# Nanobody edits against a DUF4404 domain-containing protein

The target was a DUF4404 domain-containing protein from a Chthoniobacterales bacterium: MRSIRRTEARSPTTMIEDRIEVIESTLVQAQNIPGDRKAELLKLVAELRSEVRKLAETHRDEASSIASFAEVSAHEVSRSQKNTQLAETALHGLHLSVQGLEESHPVIVGIVNRFATALSNMGL

Starting nanobody, numbered sequentially along the chain: EVQLVESGGGVVQPGGSLRLSCVASRIITDDDFMAWYRQTPGNQRDWLATIVSRDINLYADSVKGRFTVSRDNAKNTVYLQMNSLRPEDTALYYCRDTDYDYWGQGTLVTVSS

Backbone model:
């Protein structure tokens, strides 16, 4: 009698996409970031989404780490009551998340480094 | 090479409305960031609004609630709807393609009584 509708199980790639979406909404809603800086950050998020999606096809763990540290970094940098130590730790983790990819994936390394720098300039 | 052509500027009374258009020579998709700026003589270009890759739009505080950006991807066109215009909105208005850092030639808006 009752129809059972099964929600499709989330793939690891869908979880990574969900984290990128959270980064975007966090930055859009942040009250402490001037609008033109938000536009620059959101452009970097769009580039990050594209490159993380590609990386996840062959380097899923690395892509997941990049997405996770980027999410925490965006959160800690954009909160109104900052915790400087957490923000610095998150940004350090984001930097470490692309270590070892410099030669094989220079584009995502460059995007992550620019994103981390842009966030650091907002929250410190 | 990208070309951007703004149009729709003109003379309008305070409290009036104008809609600016920016036609791009390339295909515009939801992933493209397009922005509007304005400039008065002797000053830097001021950022007004950015269309983010989805229906997310950002506005400068000075125009929030009065200006609205939109796009029509089928026409490769972005718009700036300007309402409740004030004399201080008098400026040369530019469209910018942030992915390629191209600017249009500008369209002049004059708000005067």
């Amino acid at each position: 009698m009752r129809s059972i509708r099964r929600t499709e199980a989330r793939s690891p790639t869908t979880m990574i996409e969900d984290r990128i979406e959270v980064i975007e909404s966090t930055l859009v809603q942040a009250q402490n970031i001037p609008g033109d800086r938000k536009a620059e950050l959101l452009k970097l998020v769009a580039e990050l989404r594209s490159e993380v999606r590609k990386l996840a096809e062959t380097h899923r763990d690395e892509a997941s780490s990049i997405a996770s540290f980027a999410e925490v970094s965006a959160h800690e940098v954009s909160r109104s009551q900052k915790n400087t130590q957490l923000a610095e730790t998150a940004l350090h983790g984001l930097h470490l998340s692309v270590q070892g990819l410099e030669e094989s994936h220079p584009v995502i390394v460059g995007i992550v480094n620019r994103f981390a720098t842009a966030l650091s300039n907002m929250g410190l | 090479e990208v070309q951007l052509v703004e149009s729709g500027g003109g003379v309008v009374q305070p409290g009036g409305s104008l809609r600016l258009s920016c036609v791009a020579s390339r295909i515009i998709t939801d992933d493209d960031f397009m922005a509007w700026y304005r400039q008065t003589p002797g000053n830097q270009r001021d950022w007004l609004a950015t269309i983010v890759s989805r229906d997310i739009n950002l506005y400068a505080d000075s125009v929030k609630g009065r200006f609205t950006v939109s796009r029509d991807n089928a026409k490769n066109t972005v718009y700036l709807q300007m309402n409740s215009l004030r004399p201080e909105d008098t400026a040369l208005y530019y469209c910018r393609d942030t992915d390629y850092d191209y600017w249009g030639q500008g369209t002049l808006v004059t708000v005067s009584s």

All structures and binding outcomes were computed, and none was measured.

## CDR1 and its neighbouring loops

The first mutant combined Phe33Ala in CDR1 with Ile56Leu in CDR2. Neither old residue had assignable contacts, since the starting nanobody could not be placed reliably on the target. Predicted affinity rose, and this mutant became the template. Ala33 rested against target Lys43, and Leu56 against target Val28 and Leu42. Removing the ring may have let the target approach, but this comparison could not separate the edits.

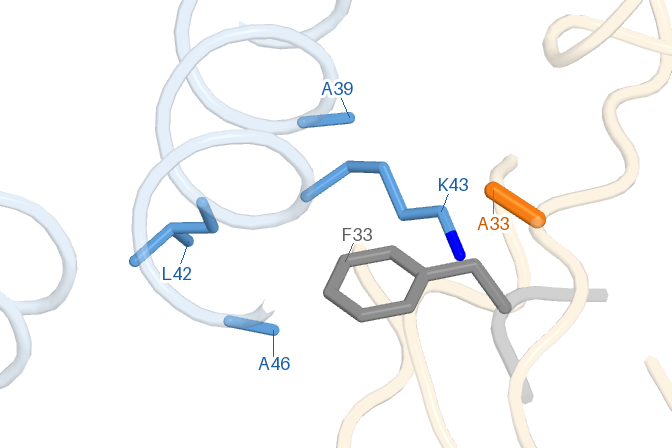
Phe33Ala near target Ala39, Leu42, Lys43 and Ala46, with the old side chain gray, the new one orange and target residues blue. Here and below, any dashes link polar atoms that lie close in one sampled model; some don't hold up in repeat predictions, and the text doesn't count them.

Asp31Glu in CDR1 was paired with Asp99Trp in CDR3. Asp31 had made a backbone hydrogen bond with target Lys43, while Asp99 formed a salt bridge to that lysine and lay near the like-charged target Glu47. The result was a large predicted loss, with no dependable binding geometry. Tryptophan cannot form the salt bridge, a plausible cause, although Glu31 may have contributed.

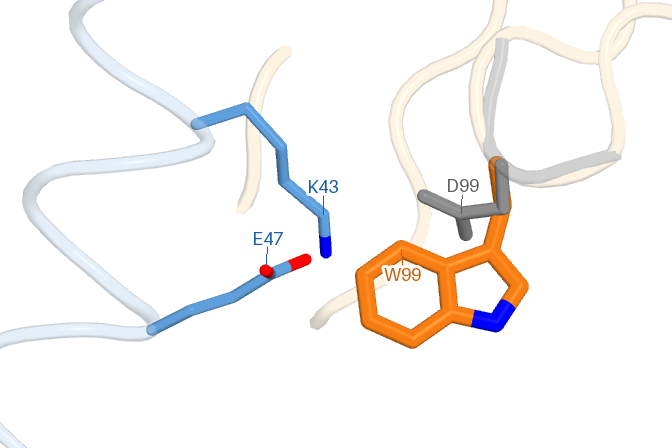
Asp99Trp overlaid on the template pose, with target Lys43 and Glu47.

## The CDR2 contact surface

Leu56Tyr put an aromatic ring in place of the leucine that touched target Val28 and Leu42. Predicted affinity fell sharply, and the template was kept. No reliable complex emerged, perhaps because a rigid ring fitted this nonpolar patch less well than a branched aliphatic chain.

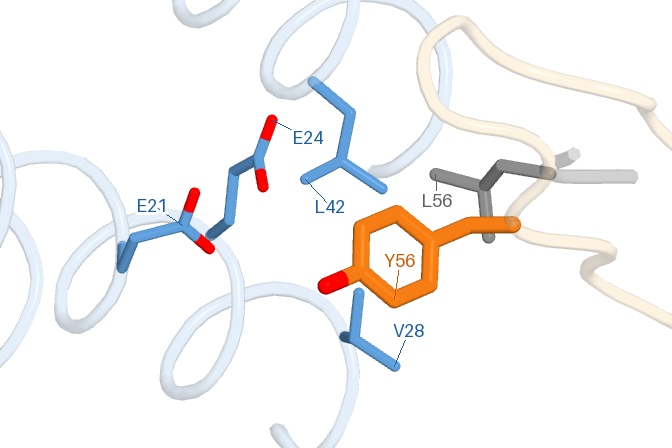
Leu56Tyr with target Glu21, Glu24, Val28 and Leu42.

Leu56Gly removed the side chain facing target Val28 and Leu42 altogether. This edit was predicted to destabilize the complex severely, leaving the nanobody's position uncertain. Glycine offered nothing to cover those residues and may also have loosened the loop.

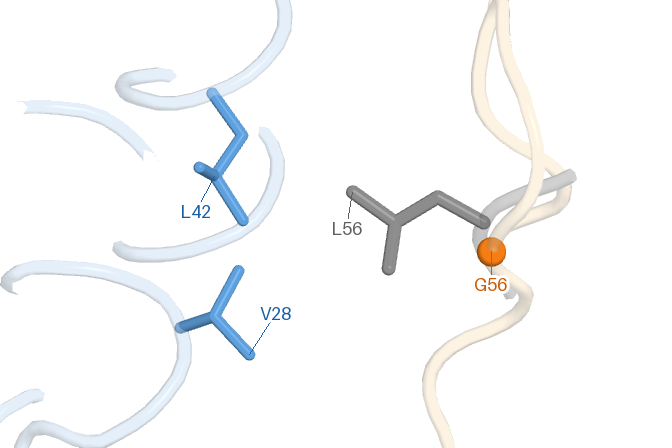
Leu56Gly overlaid on the template pose, with target Val28 and Leu42.

The next mutant joined Asp31Glu, at the backbone hydrogen bond to target Lys43, with Leu56Arg, at the contact with target Val28 and Leu42. It was far inferior by the score and lacked a credible docking arrangement. A charged group was probably ill suited to the nonpolar patch, but the effect of Glu31 again could not be isolated.

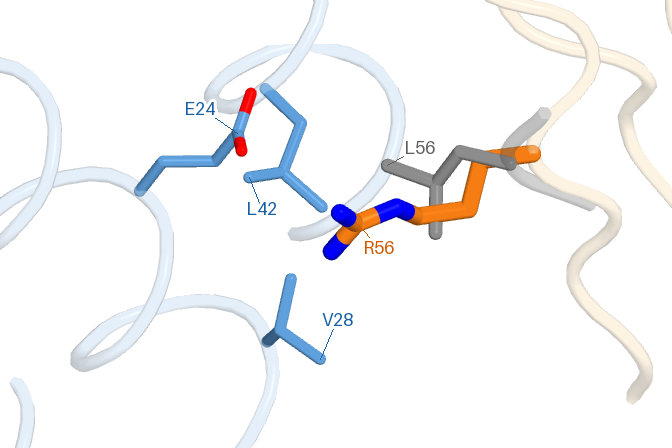
Leu56Arg overlaid on the template pose, with target Glu24, Val28 and Leu42.

Leu56Trp presented the largest aromatic side chain to target Val28 and Leu42, the leucine's partners. Predicted affinity decreased greatly, and no contacts could be trusted. Together with the tyrosine result, this suggested that shape mattered here as well as hydrophobicity.

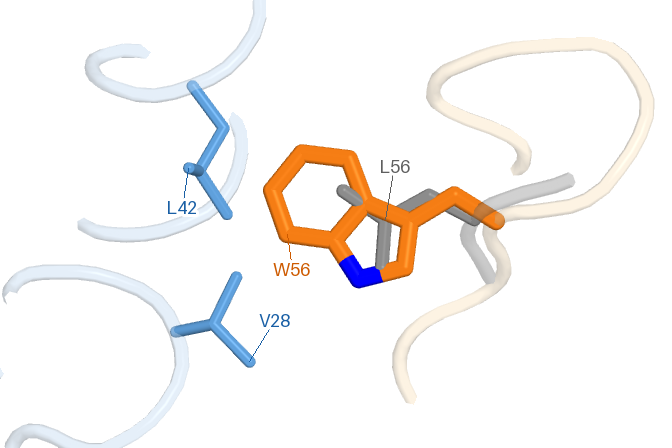
Leu56Trp overlaid on the template pose, with target Val28 and Leu42.

Val52Phe enlarged a residue that sat against Ala39, Leu42 and Lys43 on a target helix. A heavy predicted loss followed, and the binding mode became unresolved. Valine already reached across a turn of that helix, so a ring probably had too little room.

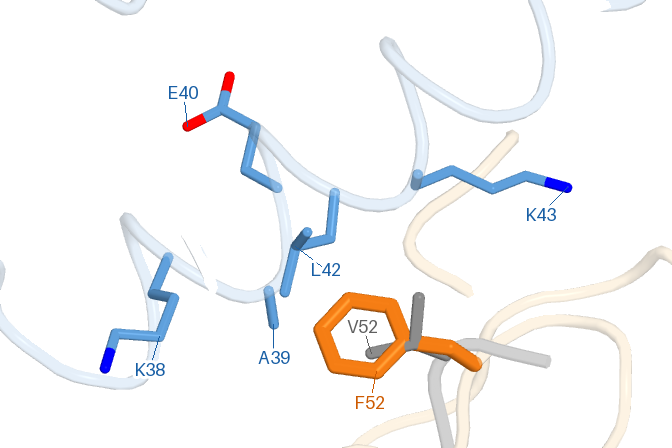
Val52Phe overlaid on the template pose, with target Lys38, Ala39, Glu40, Leu42 and Lys43.

With Leu56Ser, a small polar residue replaced the leucine lying on target Val28 and Leu42. Predicted affinity dropped steeply, and the nanobody had no convincing placement. Like glycine, serine presumably supplied too little nonpolar surface.

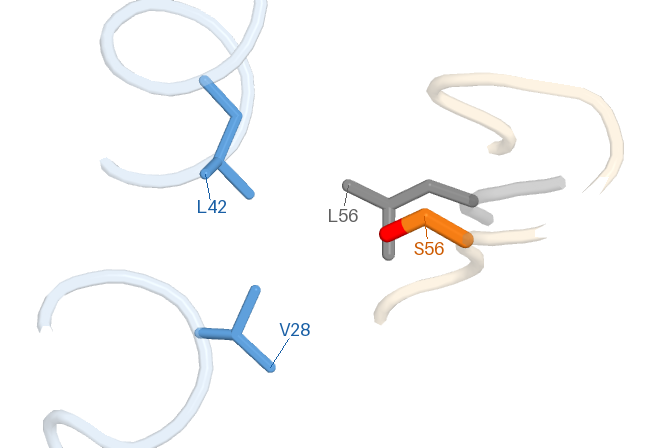
Leu56Ser with target Val28 and Leu42.

## Side chains facing the target helix

Ala33Tyr and Val52Trp were introduced together. Ala33 had touched target Lys43, and Val52 target Ala39, Leu42 and Lys43. The pair was predicted to destabilize the complex strongly, and no clear interface remained. Two rings may have crowded the same stretch of helix, though either alone might have been enough.

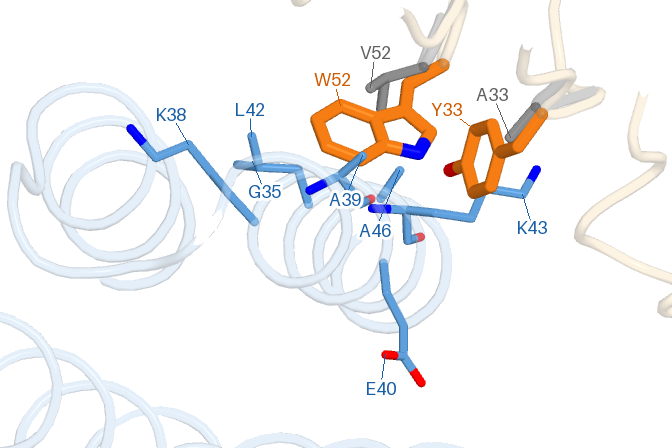
Val52Trp and Ala33Tyr overlaid on the template pose, with target Gly35, Lys38, Ala39, Glu40, Leu42, Lys43 and Ala46.

Val52Asp placed a charge where valine had met target Ala39, Leu42 and Lys43, while Leu56Val shortened the residue contacting target Val28 and Leu42. By the score, this mutant was much inferior to the template. Its orientation on the target was undetermined. Burying a carboxylate could have been costly despite the nearby lysine, and Val56 could have fallen short of its partners.

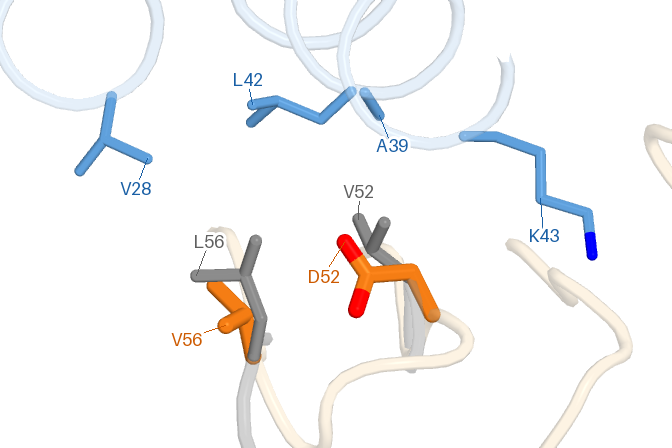
Val52Asp and Leu56Val overlaid on the template pose, with target Val28, Ala39, Leu42 and Lys43.

## CDR1 and the edge of CDR2

Ile28Asp changed a CDR1 residue that had no consistent contact with the target. Predicted affinity increased, and Asp28 was carried into the new template. The aspartate made no persistent contact either, so the contacts did not explain the gain.

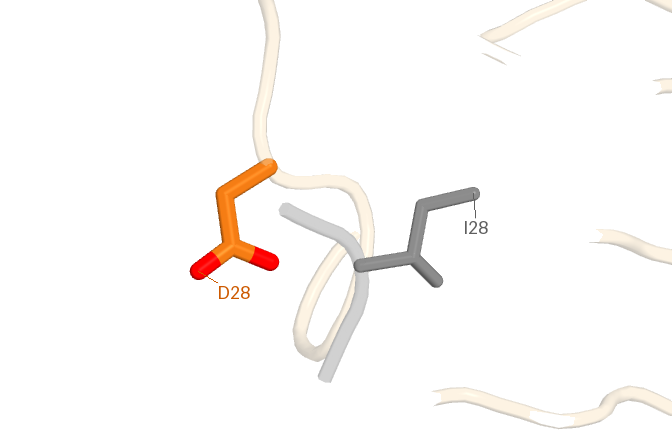
Ile28Asp, with the earlier nanobody overlaid on the new pose and no target residue near enough to be drawn.

Ala33Phe restored the original ring in place of the alanine touching target Lys43. Predicted affinity fell a long way, and the complex could no longer be modelled with confidence. Because Leu56 was retained, this reversal showed that Ala33 mattered in its own right, probably by leaving space for the helix.

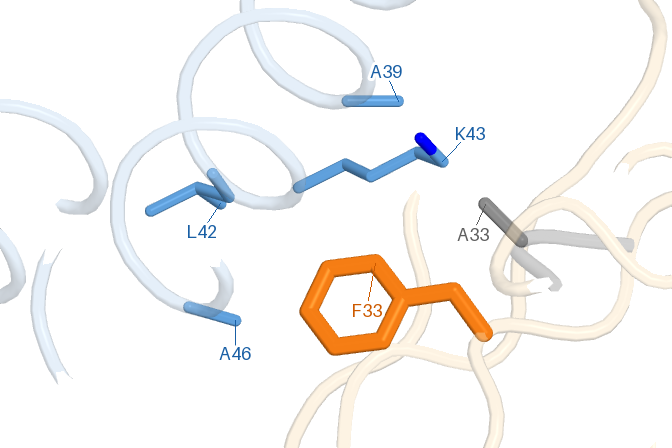
Ala33Phe with target Ala39, Leu42, Lys43 and Ala46.

Ser53Thr added a methyl group to a CDR2 residue with no regular target partner. The mutant was superior by the score and became the template. Thr53 grazed target Ala46, while Leu56 lost its contact with target Val28. The methyl may have extended the nonpolar surface along the helix or steadied the loop, although so light a contact was weak evidence.

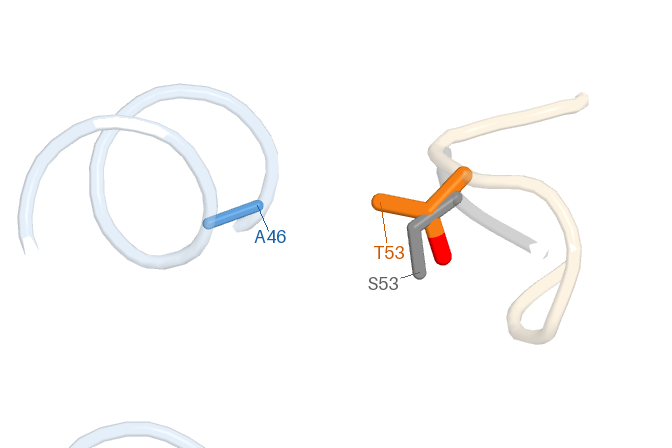
Ser53Thr with target Ala46.

## Nanobody position 33 and its surroundings

Ala33Phe was repeated on the template containing Thr53, where the alanine still lay against target Lys43. The predicted loss was again large, with no trustworthy pose. Thr53 evidently did not make the ring acceptable.

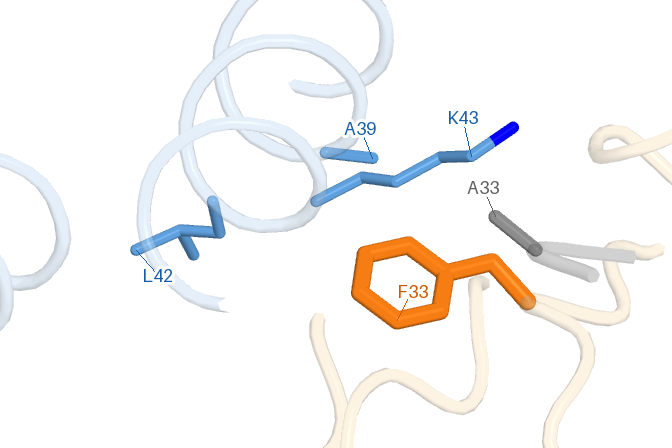
Ala33Phe with target Ala39, Leu42 and Lys43.

Ala33Ile offered a branched aliphatic residue at the same contact with target Lys43. Predicted affinity decreased drastically, and the interface was left undefined. This pointed to bulk, rather than aromaticity alone, as the likely constraint.

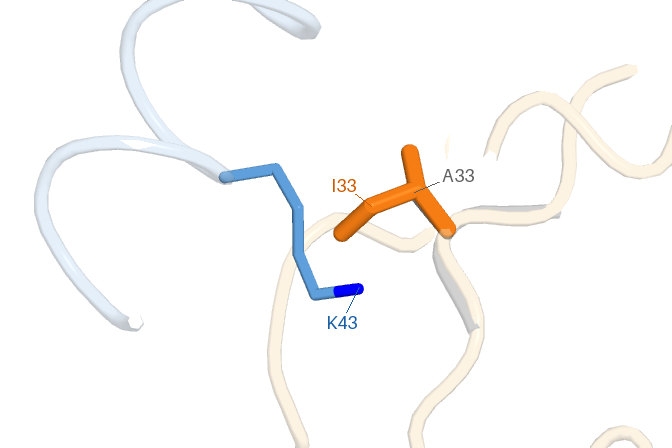
Ala33Ile overlaid on the template pose, with target Lys43.

Ala33Phe was then combined with Thr50Asn in CDR2, where Ala33 had contacted target Lys43 and Thr50 target Ala39. These edits were predicted to destabilize the complex substantially. The nanobody shifted, with Phe33 against target Ala39, Glu40 and Lys43 and Asn50 against Ala39, while Val52 lost its contact with Ala39. The ring appeared to be accommodated at the expense of the existing fit, though the role of Asn50 was not isolated.

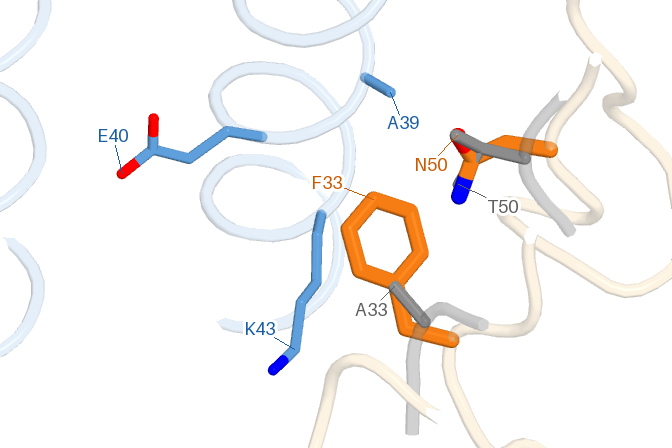
Ala33Phe and Thr50Asn with target Ala39, Glu40 and Lys43.

Another mutant paired Ala33Phe, at the contact with target Lys43, with Thr98Met in CDR3, where threonine had no lasting target contact. It proved far inferior by the score, and the template stood. No secure placement was found. Phe33 alone had behaved similarly, so little could be inferred about methionine.

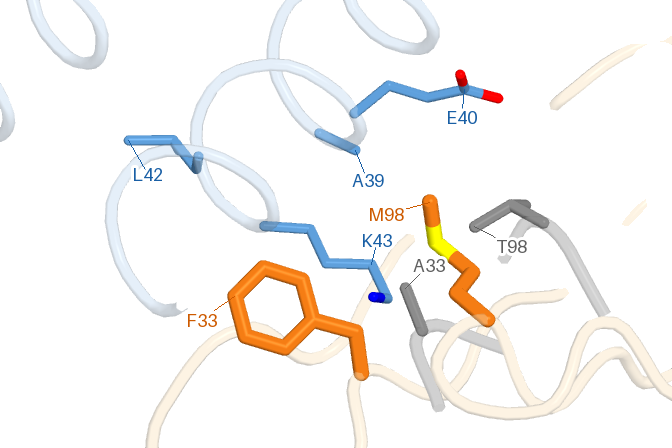
Ala33Phe and Thr98Met with target Ala39, Glu40, Leu42 and Lys43.

## The whole interface

The best design carried Ile28Asp, Phe33Ala, Ser53Thr and Ile56Leu. It represented a large predicted gain over the starting nanobody, and its interface was modelled with moderate confidence.

Final sequence: EVQLVESGGGVVQPGGSLRLSCVASRIDTDDDAMAWYRQTPGNQRDWLATIVTRDLNLYADSVKGRFTVSRDNAKNTVYLQMNSLRPEDTALYYCRDTDYDYWGQGTLVTVSS

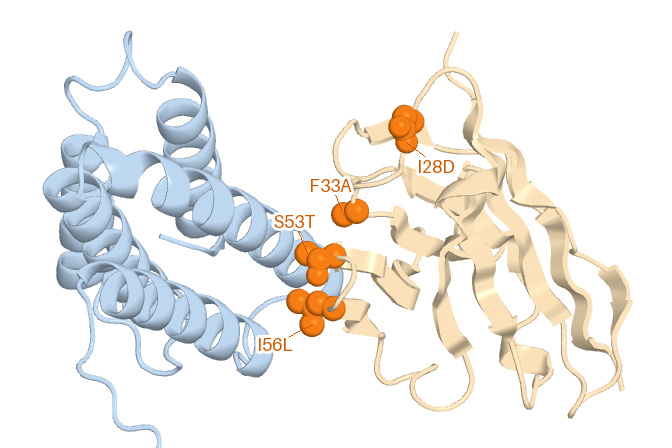
The final complex, with the target pale blue, the nanobody pale orange and side chains differing from the start shown as orange spheres.

The predictions favored a close, largely aliphatic fit along the helical target surface from Gly35 to Glu47, centred on Ala39, Leu42 and Lys43. On the nanobody, this meant a small alanine at 33 against target Lys43, a compact valine at 52 across all three central residues, and a medium-sized leucine at 56 against target Leu42. Nanobody Thr50 also met target Ala39, framework Trp47 covered target Gly35 and Asp36, and Leu58 touched target Lys38, Ala39 and Leu42. Trp47 and Leu58 were never varied.

Target Lys43 also took a backbone hydrogen bond from its contact with nanobody Asp31 and a salt bridge from Asp99. The predictions supported keeping both aspartates, despite the nearby target Glu47, although neither was edited alone. They also favored nanobody Asp28 and Thr53, for less clear reasons. They disfavored bulk at nanobody position 33, rings at 52 or 56, and glycine or serine at 56. Charges at 52 and 56 also looked unfavorable, but were seen only alongside other edits.